Client: The target is a DUF4375 domain-containing protein from Mongoliibacter.

Target sequence: MNNEKKFDLAFWESSYSFFKKYYQQKNEVLRLFEEVSNSFPVENQKQYFTFTKGNKVSQGYNLDGFPYQVLDLVRDFDSQQGFNVRIMNWVGKGLFIFVYVGWDLTESFLENLSGSKDLPNAYLGIHPFRYSEIIRESKETKKTIDQSNQEDISVFWESIDLQERFDENLNILVDKINRAFEYTR

Starting minibinder: MKERRYIRITKKEAEALEKNLGDSVYVSPSPDEGGPINVTKAPDNPDYFEIDEDGLDDFDEFAVKKVLSKV

Consultant: Every structure and effect on binding here is a computed prediction, presumably a reasonable guess, but not a measurement.

Client: What does L21V+P36Y do to the binder?

Consultant: L21 rests against target F129, and P36 against target L63 and Y68. The mutant is predicted to bind worse than the start. It has no reliably modelled pose, so contacts cannot explain why.

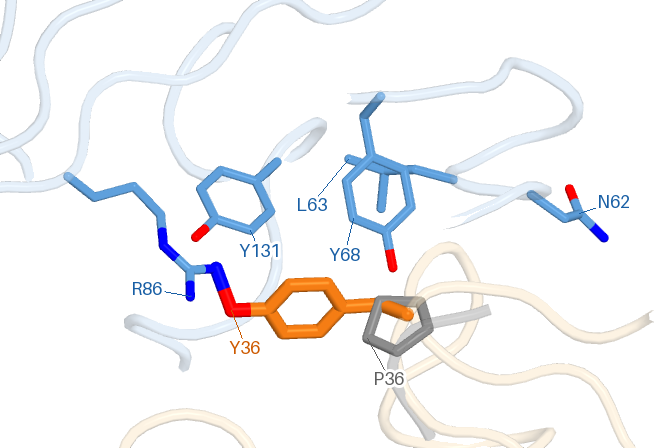
P36Y, with the old side chain gray, the new one orange, and target residues including L63 and Y68 blue. Dashes in these pictures mark polar contacts in a single prediction; the discussion ignores those that don't recur across predictions.

Client: And D23E+E33S?

Consultant: Loop residue D23 lies by the target's like-charged D64 and hydrogen-bonds to Y131 and S132; E33 grazes target Y61. This pair is predicted to stabilize the complex greatly and becomes the running best. E23 keeps those bonds and adds packing against target L63, W90, Y131 and S132, while S33 remains peripheral. Glutamate's longer reach may help, though this mutant doesn't separate the substitutions.

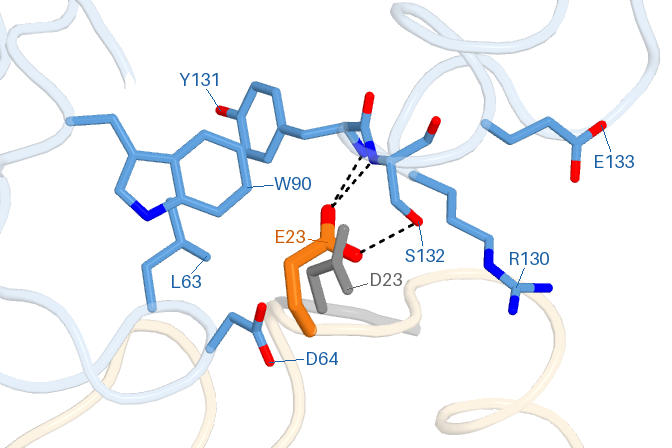
D23E among target L63, D64, W90, Y131 and S132.

Client: What about E23K+Y26N?

Consultant: E23 holds the contacts just described, and strand residue Y26 skims target N62. The mutant is a poorer predicted binder. N26 hydrogen-bonds to N62, but K23 retains only contact with target D64. Losing the glutamate's hydrogen bonds probably outweighs the gain.

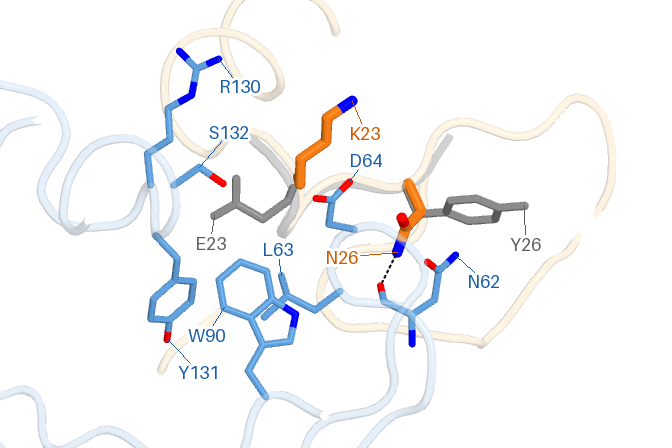
E23K+Y26N near target N62, D64, Y131 and S132.

Client: How does D32N fare?

Consultant: In the running best, loop residue D32 has no lasting contact with the target. The substitution is predicted to be helpful and is carried forward. N32 has no lasting partner either, so contacts leave the gain unexplained.

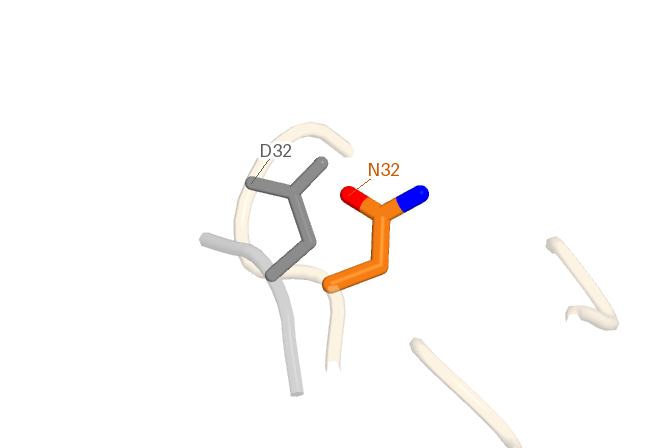
D32N, with no target residue close enough to draw.

Client: What happens with G34L+K66E?

Consultant: G34 makes backbone hydrogen bonds with target Y61 and N62. K66, in the second helix, touches target F129 and I153 and forms a salt bridge with D152. The pair is predicted to destabilize the complex severely. No dependable pose emerges, but a glutamate facing D152 could plausibly be repelled.

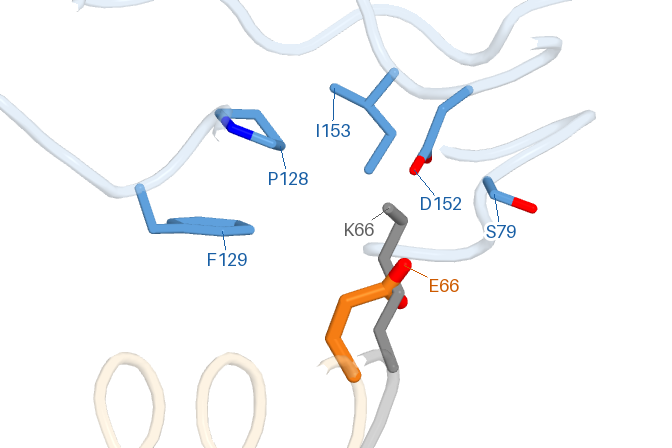
K66E beside target F129, D152 and I153.

Client: And G22Q+S24A?

Consultant: Both loop residues touch the target only lightly, G22 at R130 and S24 at L63, F129 and Y131. This mutant is far inferior by the score, and its placement is uncertain. The loop carrying E23 may need glycine's flexibility, but that is conjecture.

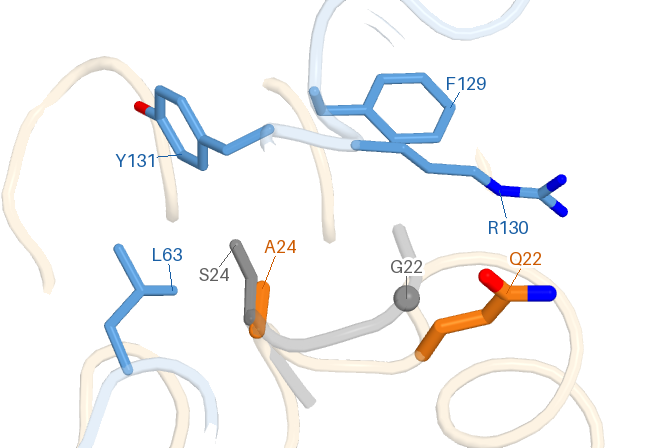
G22Q+S24A near target L63, F129, R130 and Y131.

Client: What if E23D restores the aspartate?

Consultant: E23 nestles against target L63, D64, W90 and Y131, hydrogen-bonding to Y131 and S132. The reversal is predicted to bind much worse. D23 keeps those bonds and adds a backbone bond to D64, but no longer reaches L63 or W90. With the substitution isolated, glutamate's extra methylene looks important for fit, since the charge is unchanged.

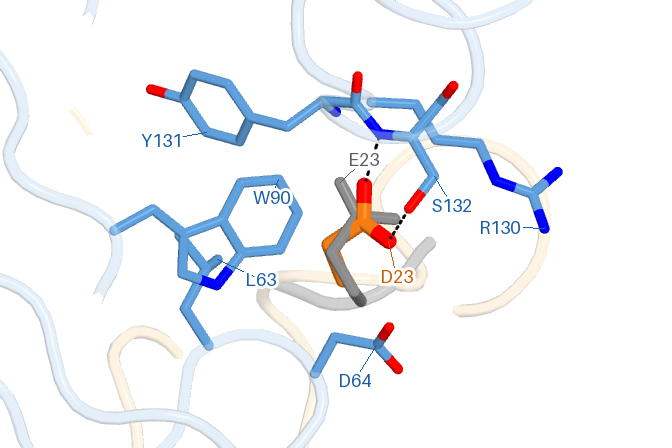
E23D among target L63, D64, W90, Y131 and S132.

Client: How about N20S+L21V?

Consultant: In the first helix, N20 leans on target H127 and L21 on target F129. The pair is predicted to be harmful. V21 still meets F129, but S20 only brushes H127 and its neighbors. Shorter side chains may cover this target loop less well.

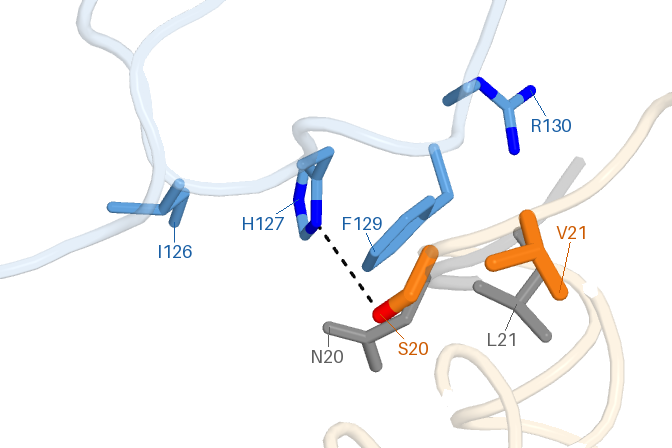
N20S+L21V beside target I126, H127, F129 and R130.

Client: What does S24M+K66H do?

Consultant: S24 has only glancing contacts, while K66 meets target F129, I153 and D152. The mutant is a better predicted binder and becomes the running best. M24 settles against target F129 and Y131. H66 keeps the lysine's packing and hydrogen-bonds to target S79 and D152. Elsewhere, binder D58 gains a salt bridge to target K56, and binder F62 reaches S79. Added nonpolar contact, the new bonds, or both could be responsible.

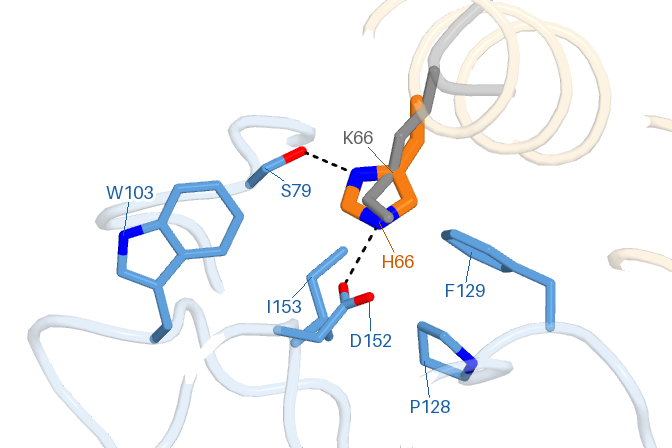
K66H among target S79, F129, D152 and I153.

Client: And K19S+A63Q?

Consultant: K19 hydrogen-bonds through its backbone to target R130, and A63 sits against target F129. This mutant is predicted to bind far worse. Both contacts survive, but binder M24 leaves F129, and binder D57 and D58 lose salt bridges to target R86 and K53, respectively. The larger glutamine may nudge the helix aside, though K19S could contribute.

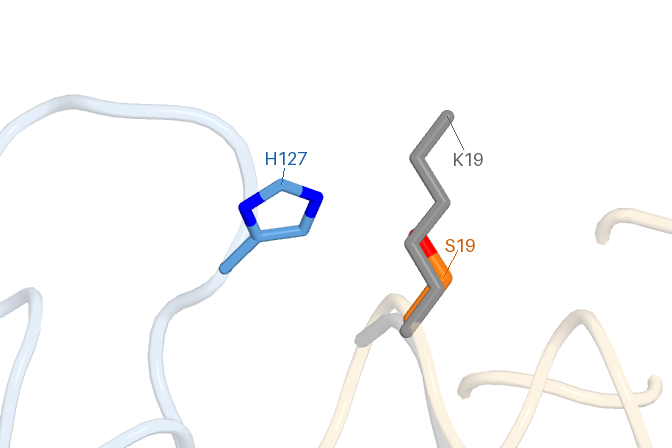
K19S near target H127.

Client: What about M24A+H66Y?

Consultant: M24 covers target F129 and Y131, and H66 bonds to target S79 and D152. The mutant is inferior by the score. A24 merely grazes target L63; Y66 keeps the D152 bond and reaches target P128, but loses S79. The missing methionine packing or S79 bond could account for this.

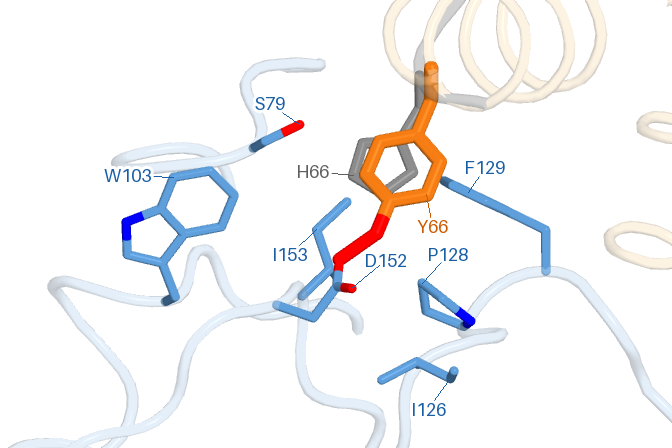
H66Y beside target S79, P128, F129, D152 and I153.

Client: How does Y6I fare?

Consultant: Y6, on the first strand, has no persistent target partner. The substitution is predicted to be harmless but no help, so the running best stands. I6 also stays clear of the target, which probably explains the tolerance, although binder D58 loses its bridge to target K56.

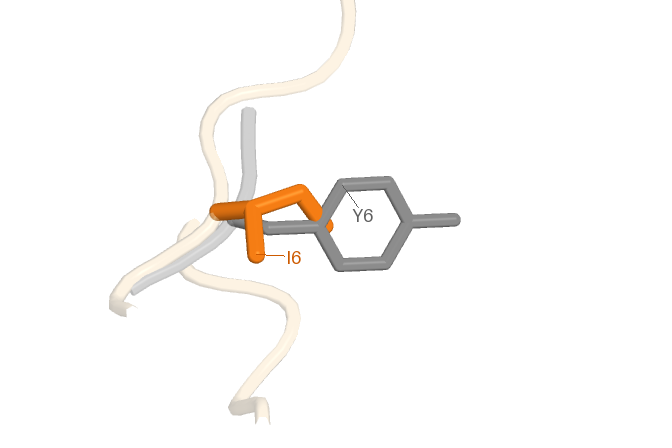
Y6I, with no target residue within drawing range.

Client: And H66E?

Consultant: H66 bonds to target S79 and D152 while touching F129 and I153. This substitution is predicted to be very harmful. There is no trustworthy pose to inspect, but repulsion from D152 would fit both mutants that put glutamate here.

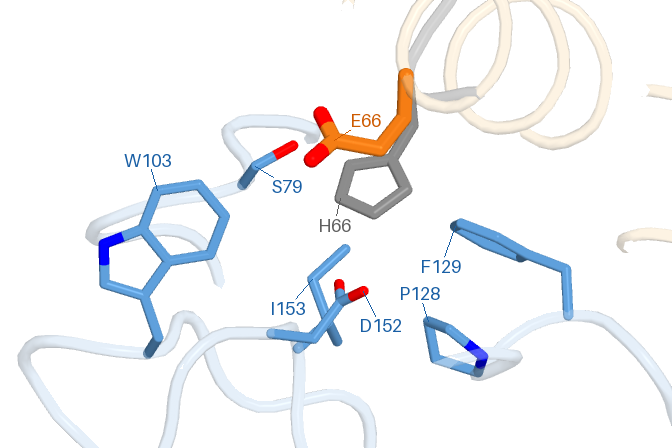
H66E laid onto the earlier design's pose, near target S79, F129, D152 and I153.

Client: What happens with G34L+F62V?

Consultant: G34's backbone bonds to target N62. Binder F62, in the second helix, spans target F77, D78, S79, F129 and I153. The mutant is a much poorer predicted binder. L34 keeps its backbone bond, but V62 reaches only F77 and F129, and binder E23 loses part of its network. Removing the broad aromatic ring is a likely cause, though G34L may share the blame.

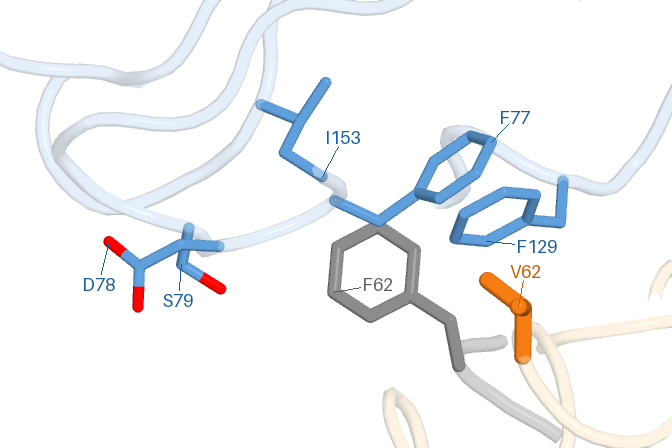
F62V among target F77, D78, S79, F129 and I153.

Client: How about G34S+D58E?

Consultant: G34 has that backbone bond, while D58 touches target F77 and pairs with K53, K56 and R75. The mutant is predicted to bind about equally well and is not carried forward. S34 preserves the bond, and E58 keeps everything except the K56 bridge. Either acid seems to suit this positively charged patch.

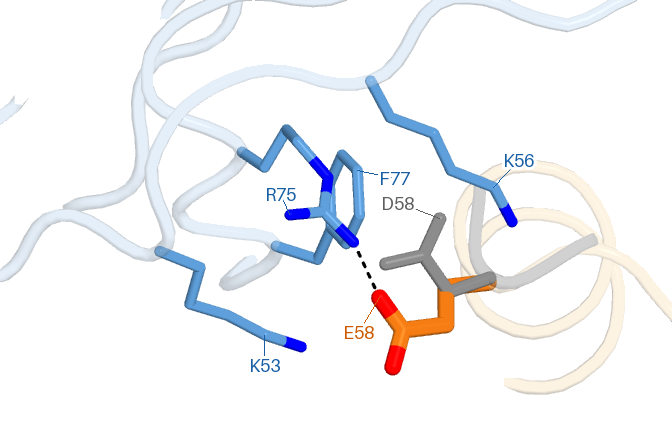
D58E beside target K53, K56, R75 and F77.

Client: What does K19Y+F59H do?

Consultant: K19's backbone bonds to target R130, and F59 lies among target F77, R86, Y100 and F129. The pair is predicted to destabilize the complex greatly. Y19 keeps the backbone bond. H59 gains a hydrogen bond to target Y131 but loses Y100, and binder L21 parts from F129. This largely aromatic pocket may disfavor a smaller, polar ring.

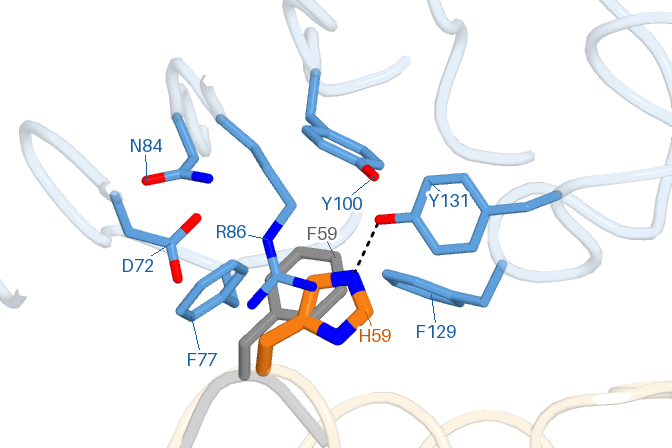
F59H among target F77, R86, Y100, F129 and Y131.

Client: And Y26L+F59L?

Consultant: Y26 skims target N62, and F59 occupies that same pocket. By the score, this mutant is far inferior. L26 meets N62 more closely and L59 keeps the phenylalanine's partners, while binder H66 loses target I153. The contacts explain little; leucine may fill the pocket less well than a flat ring, but its effect isn't isolated.

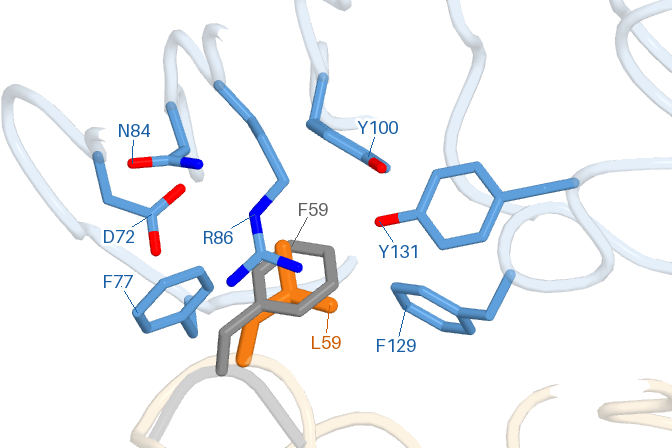
F59L among target F77, R86, Y100 and F129.

Client: What about G55Q?

Consultant: Loop residue G55 makes no sustained target contact. The mutant is predicted to bind worse. Q55 finds no partner either, while binder D58 loses target K56 and binder F62 loses target S79. Glycine may allow a turn that positions the second helix.

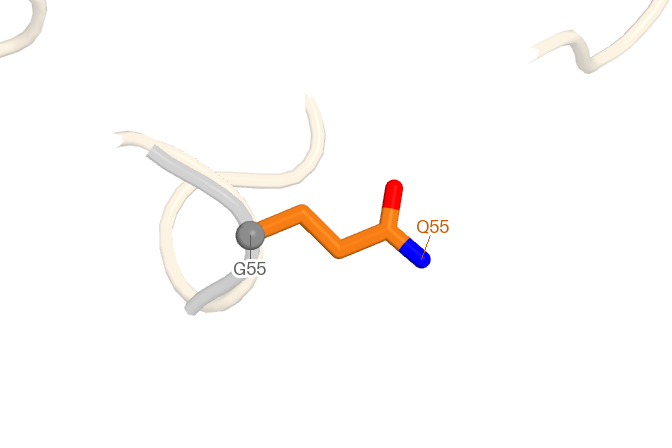
G55Q, with no target residue near enough to show.

Client: Which design is best overall?

Consultant: The one carrying D23E+S24M+D32N+E33S+K66H. It is predicted to bind far better than the start, with a confidently modelled interface.

Final sequence: MKERRYIRITKKEAEALEKNLGEMVYVSPSPNSGGPINVTKAPDNPDYFEIDEDGLDDFDEFAVKHVLSKV

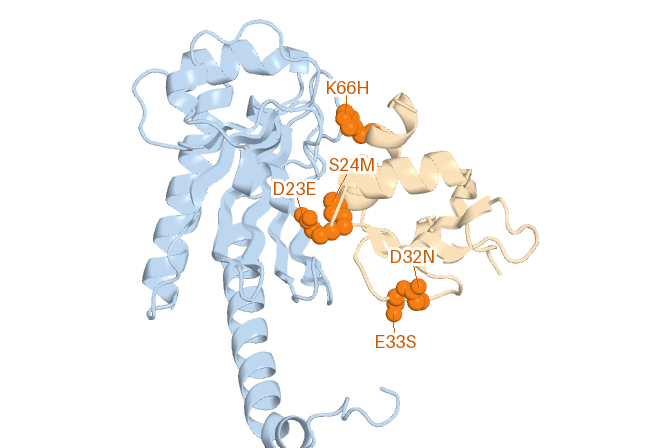
The final complex, with the target pale blue, the binder pale orange, and side chains that differ from the start as orange spheres.

Client: So what does this target want from a binder?

Consultant: The predictions favor surrounding target F129 with binder L21, M24, F59, F62, A63 and H66. The clearest single preference is glutamate at binder position 23, long enough to reach target L63 and W90 while hydrogen-bonding to Y131 and S132.

In and just before the binder's second helix, they favor acids at 57 and 58 facing target K53, K56, R75 and R86, phenylalanines at 59 and 62, a small residue at 63, and a hydrogen-bond donor such as histidine at 66 facing target D152. Much of this rests on paired substitutions, and position 57 on contacts alone, so those preferences are tentative.

They argue against aspartate or lysine at 23, glutamate at 66 and glutamine at 55. Less certainly, they also disfavor shrinking the side chains around target F129 or putting bulky residues in place of binder G22 and G34.